How can an antibody hold a surface that mixes small nonpolar patches and exposed backbone with both acidic and basic side chains? That is the problem posed by this site on maltose O-acetyltransferase from Actinomycetes. All structures and binding changes here come from a computational model, and none is measured.

Target sequence: MRARSPEQLDHRLGYVSPIVHPAQLPLFVDYGDHITIGDRTFINCNLTALDVAPIVIGADCQLGPSVQLLTPIHPIEPQPRRDKLEGGRPITLGDNVWLGGGVIVCPGVTIGDNTVVGAGSVVTRDLPANVIAVGNPARVLRSI

Starting antibody Fv: VH: EVQLVQSGPELKKPGASVKVSCKASGYTFMLYKINWVRQAPGQGLEWMGWIYPVDGEPTYADDFKGRFVFSLDTSVSTAYLQISSLKAEDTAVYYCERGAAIDNWGQGTLVTVSS VL: DIQVTQSPSSLSASVGDRVTITCITSTDIDDYLNWYQQKPGKVPKLLISGADVLQPGVPSRFSGSGSGTDFTLTISSLQPEDVATYYCLQNEETPYTFGQGTKVEIK

Co-folded model of the target and the binder:
Amino acid sequence: MRARSPEQLDHRLGYVSPIVHPAQLPLFVDYGDHITIGDRTFINCNLTALDVAPIVIGADCQLGPSVQLLTPIHPIEPQPRRDKLEGGRPITLGDNVWLGGGVIVCPGVTIGDNTVVGAGSVVTRDLPANVIAVGNPARVLRSI
Amino acid sequence: EVQLVQSGPELKKPGASVKVSCKASGYTFMLYKINWVRQAPGQGLEWMGWIYPVDGEPTYADDFKGRFVFSLDTSVSTAYLQISSLKAEDTAVYYCERGAAIDNWGQGTLVTVSS
Amino acid sequence: DIQVTQSPSSLSASVGDRVTITCITSTDIDDYLNWYQQKPGKVPKLLISGADVLQPGVPSRFSGSGSGTDFTLTISSLQPEDVATYYCLQNEETPYTFGQGTKVEIK
Repeated sequence: MRARSPEQLDHRLGYVSPIVHPAQLPLFVDYGDHITIGDRTFINCNLTALDVAPIVIGADCQLGPSVQLLTPIHPIEPQPRRDKLEGGRPITLGDNVWLGGGVIVCPGVTIGDNTVVGAGSVVTRDLPANVIAVGNPARVLRSI
Repeated sequence: EVQLVQSGPELKKPGASVKVSCKASGYTFMLYKINWVRQAPGQGLEWMGWIYPVDGEPTYADDFKGRFVFSLDTSVSTAYLQISSLKAEDTAVYYCERGAAIDNWGQGTLVTVSS
Repeated sequence: DIQVTQSPSSLSASVGDRVTITCITSTDIDDYLNWYQQKPGKVPKLLISGADVLQPGVPSRFSGSGSGTDFTLTISSLQPEDVATYYCLQNEETPYTFGQGTKVEIK
């Protein structure tokens, strides 16, 4: 994981949002060029987006401060982990997703359109569209 | 409106291959896994696995590792299920379904395998 | 793999009866369980997600409960249009697993 200057991050993130605010600094990525961000999405400061596998964020999303999008996977078994075997599973956020501050999204998770995730939650499984989810692990609290 | 429209019924002989298509519309195809679900005649539902459009990587349930192949053509928002070396027990309706616990199912494709 | 045992395999009840269907899982799956309805000749329809979250447009006579390993779908007052086969699905971990289904009929 690398911290970067604002100028380096802008060039590396590959923003596709012509009319919305870029991510607030600081911002931490692995590669930066495996991240796609939809139009009008706002990302508050201190995002960590580890894009060993692709991270795709839809349009009109609101990401609170200190959100972590973590695609890397390491083996649970001791010896493969010592052998430095590593993978990644993509993270995708639909359109109009709101992640509260401090939300952690685990590898391979999809969060459906319009879903709200309460601050400090840890999303370990896919979440459907149009719900409010909270907790660690995050669970659907109700439909919107 | 989200829609998943599958290809029509297939009648095949044992040993042949079949490719079922599932065309998605009404949403950003790249953002959601596509599940495949099998239902043999008179039987229950069986999860076969998924494919994730963002990286094209499939995950298969154990019974479907081998002759069953998931693939995508993202340029036309379409997922495919290919079954090779067809057997009579492959006779079933095959459904595609948009993942993330979202209830959007294709209409199903009946594949009939008989001599 | 997580095994899911659904019971009963079939039932017959009168209009207005309370109907219960159960799913028991081999490991704790928290609340990662869905219930589906499949009417004859139709595609499956999601009724309940997350063990107890009723989907939009589903009649309020349907409810879900449970967490951990024991889950119940309840139809508080069975109606003629509820004739269908009902399935649970665990989606806590891959491979996802359906129960074998419960066929519900009217006497």

Numbering runs sequentially along each chain. Residues marked heavy or light belong to the antibody, and unmarked ones to the target. Each design is compared with the reference, the best design so far.

Problem: Does heavy Met30→Leu + heavy Leu31→Ala + heavy Val54→Ala compromise binding?

Solution: No, it greatly strengthens predicted binding, and this design becomes the reference. In CDR-H1, heavy Leu30 packs against Val56, whereas methionine only grazed Thr92. Heavy Ala31 gives up leucine's packing but keeps the backbone hydrogen bond to Thr92, and heavy Ala54 in CDR-H2 retains only Pro90. Smaller side chains may let CDR-H1 settle closer, since heavy Thr28 now reaches Gly58 and Asp95.

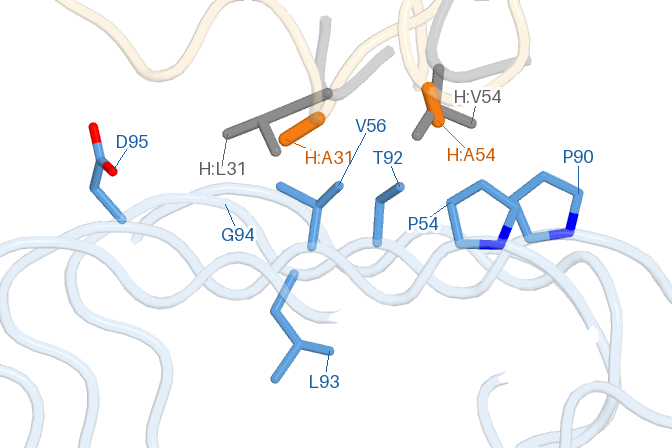
Heavy Leu31→Ala + heavy Val54→Ala near Val56, Pro90 and Thr92, with old side chains gray, new ones orange and target residues blue. Dashes in these pictures mark polar contacts in a single prediction; the text goes by what most predictions agree on, which may be fewer bonds.

Problem: Is there any binding penalty from heavy Asp55→Glu + heavy Ala100→Leu + light Asp30→Asn?

Solution: Yes, a large predicted penalty. Neutral light Asn30 in CDR-L1 loses the salt bridge to Arg139, a plausible cause. Heavy Glu55 still touches Pro90, and heavy Leu100 in CDR-H3 adds packing on Thr110 and Asp126, without rescuing the design.

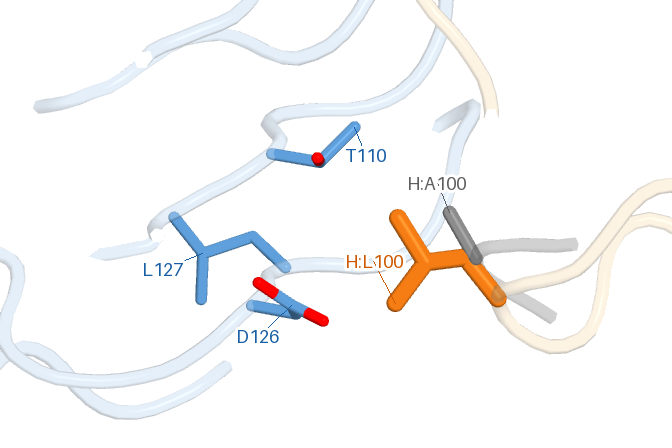
Heavy Ala100→Leu beside Thr110, Asp126 and Leu127.

Problem: What is the net effect of heavy Tyr52→Asn + heavy Ile102→Asn + light Val53→Leu?

Solution: Essentially none is predicted, and the reference stays. Heavy Asn52 loses tyrosine's packing and its hydrogen bonds to Thr92 and Thr110. Heavy Asn102 loosens from Ala129, and light Leu53 from Val140. Heavy Lys33 gains a hydrogen bond to the Gly108 backbone, but the contacts do not fully explain the tie.

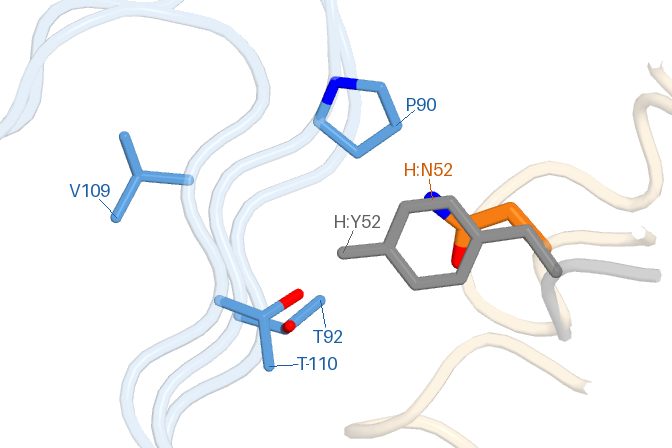
Heavy Tyr52→Asn beside Pro90, Thr92 and Thr110.

Problem: Is heavy Tyr32→Ala + light Tyr32→Ile + light Glu92→Pro an improvement?

Solution: No, it is predicted to be a long step backward. Heavy Tyr32 lies across Gly94, Thr110 and Gly112 and hydrogen-bonds to the side chain and backbone of Asp113, which alanine cannot do. Light Ile32 still packs against Arg125, but light Pro92 in CDR-L3 forfeits the salt bridge to it.

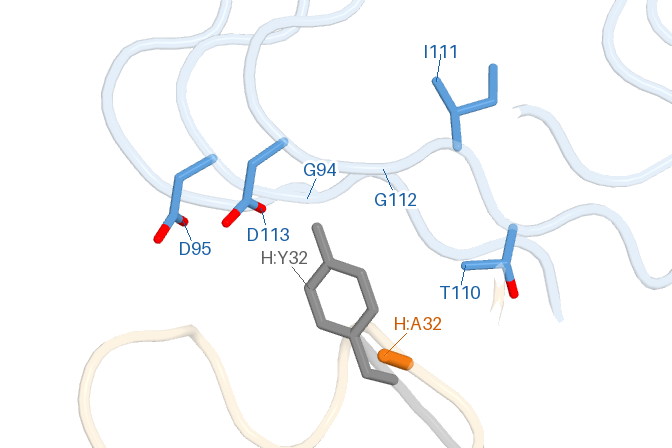
Heavy Tyr32→Ala near Gly94, Thr110, Gly112 and Asp113.

Problem: Does heavy Tyr32→Trp + heavy Asp55→Gln + light Ser49→Phe compromise binding?

Solution: Yes, severely in the model, which finds no reliable complex. Tryptophan lacks the hydroxyl of heavy Tyr32, heavy Gln55 removes a charge beside Pro90, and light Phe49 adds framework bulk near Pro128. Any of these could be responsible.

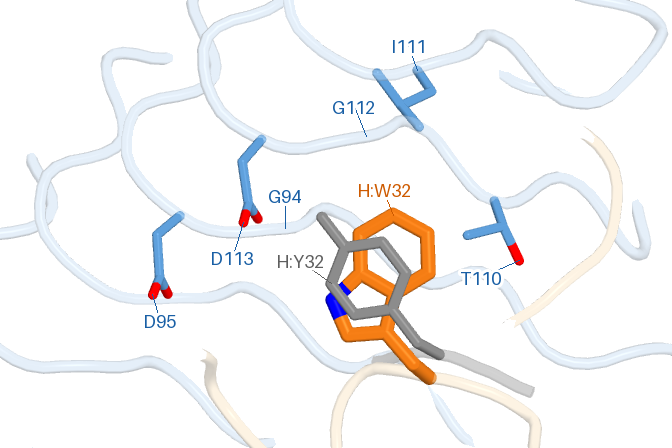
Heavy Tyr32→Trp near Thr110, Gly112 and Asp113.

Problem: Does heavy Asp55→Asn + heavy Ala100→Gly + light Asp30→Tyr carry a penalty?

Solution: Yes, a steep one is predicted, with no dependable pose. Light Tyr30 cannot form the salt bridge to Arg139, heavy Asn55 neutralizes the residue against Pro90, and heavy Gly100 may loosen CDR-H3.

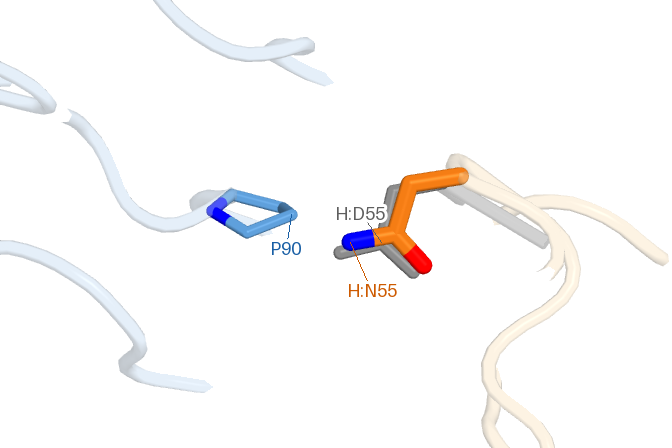
Heavy Asp55→Asn beside Pro90, with the variant laid onto the reference pose.

Problem: What is the net effect of heavy Thr28→Glu + light Leu54→Tyr + light Glu92→Trp?

Solution: A large net loss in predicted binding. Heavy Glu28 loses threonine's contact with Gly58 and hydrogen bond to Asp95, whose charge may repel it. Light Tyr54 in CDR-L2 loses a backbone hydrogen bond to Ser143. Light Trp92 trades the Arg125 salt bridge for packing and a backbone hydrogen bond.

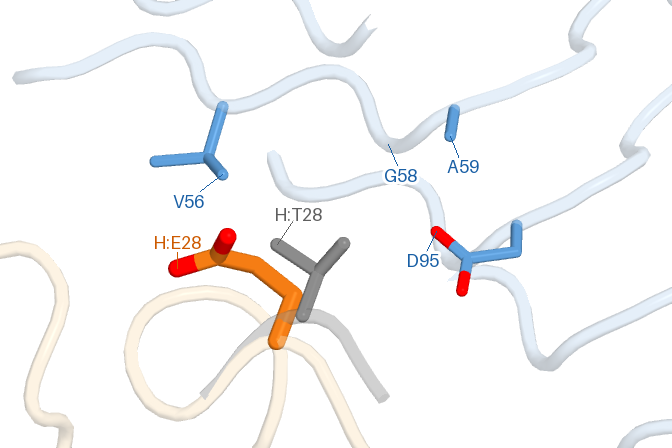
Heavy Thr28→Glu near Val56, Gly58 and Asp95.

Problem: Does heavy Asp55→Ser + light Tyr32→Ile + light Leu54→Phe improve on the reference?

Solution: No, it falls far behind in the prediction, and its placement is uncertain. The replaced residues touched Pro90, Arg125 and Ser143, respectively. Heavy Asp55 is again replaced in a poor design, though its modest packing does not explain why.

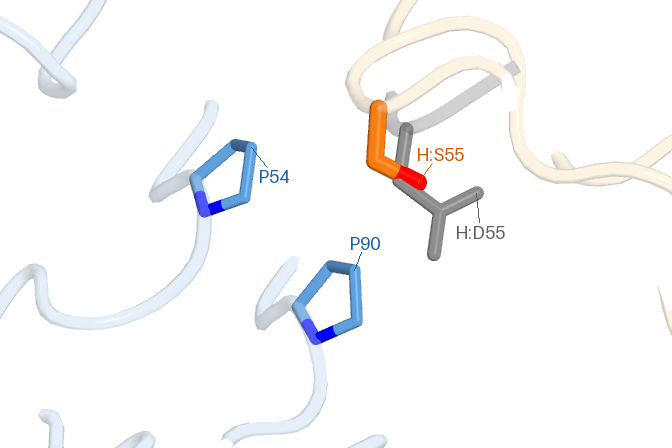
Heavy Asp55→Ser beside Pro54 and Pro90.

Problem: Is binding compromised by heavy Lys33→Arg + heavy Tyr52→Met + light Val53→Leu?

Solution: No, predicted binding strengthens, making this the reference. Heavy Lys33 only brushed Asp126, whereas arginine's longer, forked side chain forms a salt bridge there and hydrogen-bonds to the Gly108 backbone. Heavy Met52 preserves packing on Pro90 and Thr92 without tyrosine's hydrogen bonds, and light Leu53 makes only glancing contacts. Arginine is the likeliest contributor, though it is not tested alone.

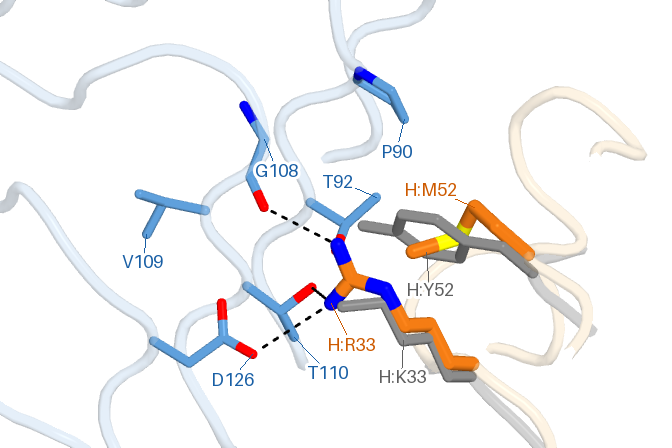
Heavy Tyr52→Met + heavy Lys33→Arg near Pro90, Thr92, Gly108 and Asp126.

Problem: Is there a penalty for heavy Leu30→Thr + heavy Ala54→Glu + light Leu53→Ile?

Solution: Yes, the predicted penalty is large, and no convincing complex forms. Threonine probably covers Val56 less well than heavy Leu30, while heavy Glu54 brings charge toward the nonpolar Pro54, Val56 and Pro90. Light Ile53 only reshapes a loosely contacting side chain.

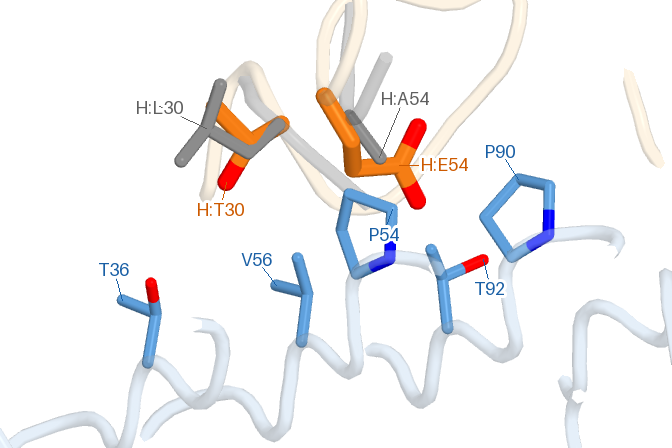
Heavy Ala54→Glu + heavy Leu30→Thr near Pro54, Val56 and Pro90, laid onto the reference pose.

Problem: What is the net result of heavy Ala31→Lys + light Leu54→Phe + light Glu92→Val?

Solution: A major predicted loss, without a trustworthy pose. Lysine may crowd the spot where the heavy Ala31 backbone bonds to Thr92. Light Val92 cannot pair with the charge of Arg125, and light Phe54 adds bulk near Ser143.

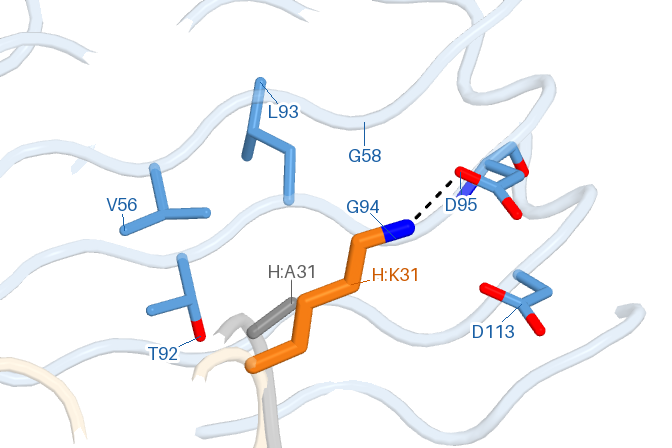
Heavy Ala31→Lys near Val56, Thr92 and Gly94.

Problem: Is heavy Ala100→Pro + heavy Ala101→His + heavy Asp103→Gly an improvement?

Solution: No, it is predicted to be on par, so the reference stands. Within CDR-H3, heavy Pro100 gains packing on Thr110 and Asp126, heavy His101 keeps alanine's contact with Pro128, and heavy position 103 makes no lasting contact either way. Heavy Thr28 slips off Gly58, perhaps offsetting the gain.

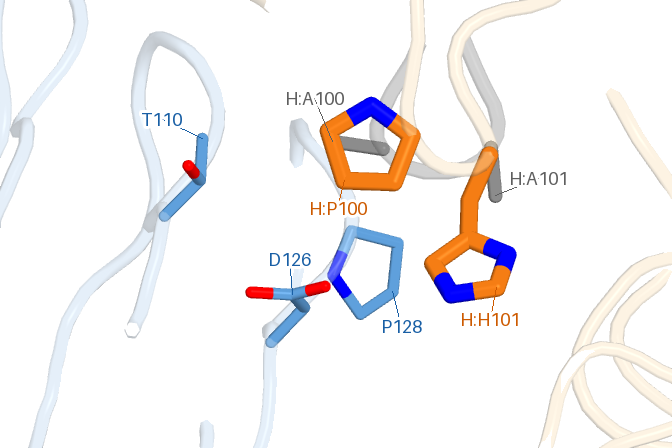
Heavy Ala100→Pro + heavy Ala101→His beside Thr110, Asp126 and Pro128.

Problem: Does heavy Tyr32→Arg + heavy Ala100→Thr + light Tyr32→Phe compromise binding?

Solution: Yes, predicted binding is compromised. Heavy Arg32 forms a salt bridge with Asp113 but loses the ring's broad packing and the bond to the target backbone, suggesting that charge cannot replace that fit. Heavy Thr100 has no steady contact, while light Phe32 stays against Arg125.

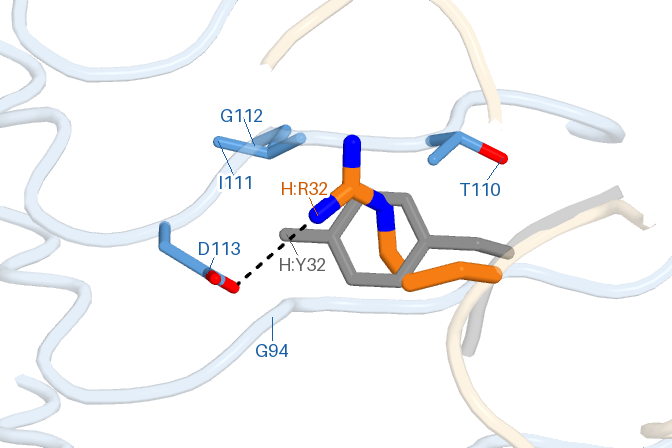
Heavy Tyr32→Arg near Thr110, Gly112 and Asp113.

Problem: Does any penalty follow from heavy Met52→Asn + heavy Ala100→Pro + heavy Asp103→Asn?

Solution: Yes, the model predicts one. Heavy Asn52 surrenders packing on Pro90 and Thr92, heavy Pro100 touches Asp126, and heavy Asn103 stays off the target. The lost packing may matter, although heavy Asn52 was tolerated earlier alongside different substitutions.

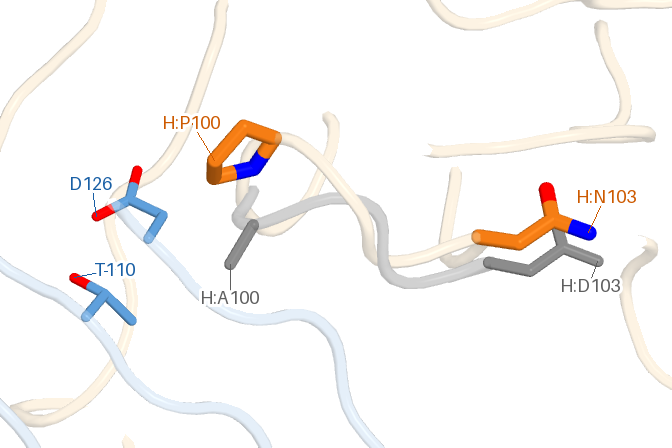
Heavy Ala100→Pro + heavy Asp103→Asn, shown with Thr110 and Asp126.

Problem: What is the net effect of heavy Leu30→Tyr + light Asp30→Ser + light Tyr32→Asp?

Solution: A large predicted loss, with no settled pose. Heavy Tyr30 may be too bulky against Val56. Light Ser30 removes the charge that pairs with Arg139, and light Asp32 removes a ring from Arg125.

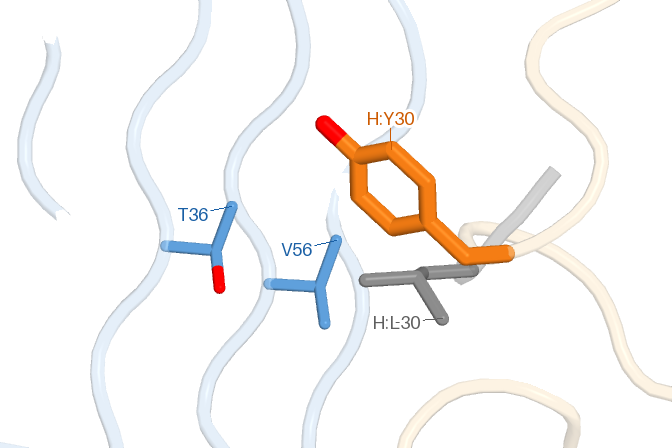
Heavy Leu30→Tyr near Thr36 and Val56.

Problem: Is heavy Tyr27→Lys + heavy Arg33→Pro + heavy Arg98→Ser better than the reference?

Solution: No, it is predicted to be far worse, and no binding mode is clear. The arginines that pair with Asp126 and Asp113 both disappear, and proline may distort CDR-H1. Heavy Lys27, replacing a tyrosine that skimmed Asp95, does not compensate.

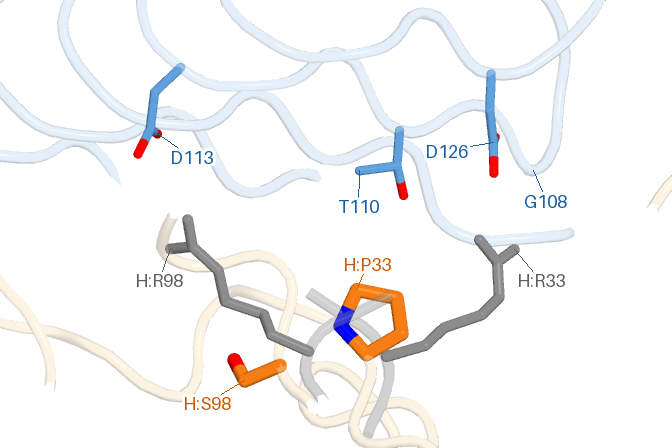
Heavy Arg33→Pro + heavy Arg98→Ser near Gly108, Asp113 and Asp126, laid onto the reference pose.

Problem: Does heavy Ala101→His + light Tyr32→Gln + light Glu92→Tyr compromise binding?

Solution: No, it strengthens predicted binding and becomes the reference. Light Tyr92 loses the salt bridge but packs against Arg125 and hydrogen-bonds to it through both side chain and backbone. Light Gln32 lets go of Arg125, so one ring appears to take over from another. Heavy His101 now reaches Leu127 as well as Pro128. The credit cannot be divided among the three.

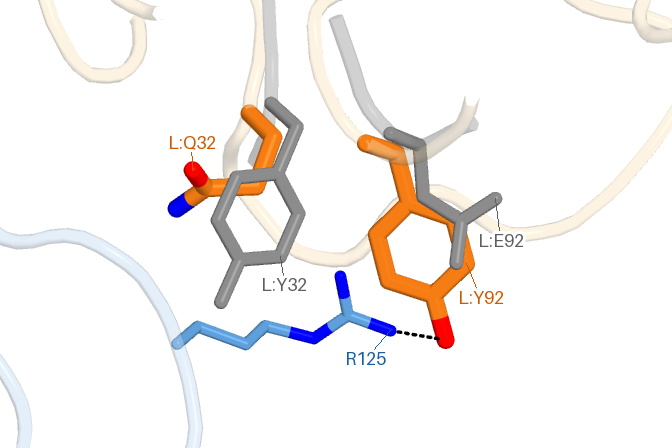
Light Glu92→Tyr + light Tyr32→Gln beside Arg125.

This last design is the best overall, with a confidently modelled interface and far better predicted binding than the start.

Final sequence: VH: EVQLVQSGPELKKPGASVKVSCKASGYTFLAYRINWVRQAPGQGLEWMGWIMPADGEPTYADDFKGRFVFSLDTSVSTAYLQISSLKAEDTAVYYCERGAHIDNWGQGTLVTVSS VL: DIQVTQSPSSLSASVGDRVTITCITSTDIDDQLNWYQQKPGKVPKLLISGADLLQPGVPSRFSGSGSGTDFTLTISSLQPEDVATYYCLQNYETPYTFGQGTKVEIK

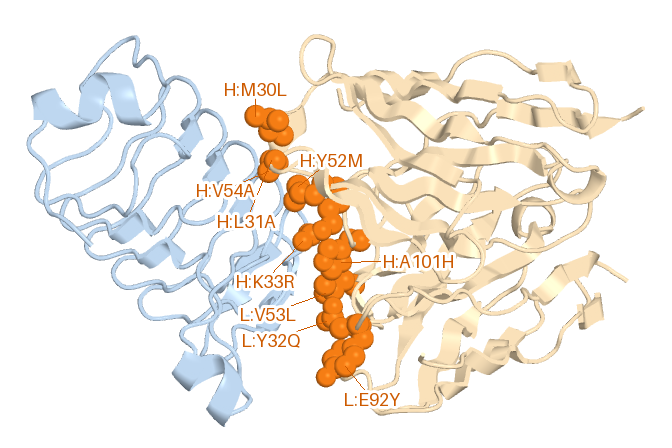
The whole final complex, with the target pale blue, the binder pale orange and side chains that differ from the start as orange spheres.

The predictions favor a close-fitting CDR-H1: heavy Thr28 bonding to Asp95, heavy Leu30 against Val56, a small heavy Ala31 at Thr92, and heavy Tyr32 presenting its ring and hydroxyl to Gly112 and Asp113. They favor complementary charges, with heavy Arg33 at Asp126 (despite nearby Arg89), heavy Arg98 at Asp113, and light Asp30 and light Asp31 at Arg139. Arg125 accepts a glutamate at light position 92, or a hydrogen-bonding tyrosine when light Gln32 accompanies it. Heavy Met52 and heavy His101 supply packing at Thr92 and Pro128.

The predictions disfavor replacing heavy Leu30, heavy Tyr32, heavy Asp55 or light Asp30, putting long charged side chains at heavy positions 28, 31 or 54, and placing an aromatic ring at light position 54. Because substitutions always come in groups, these are tendencies rather than isolated effects.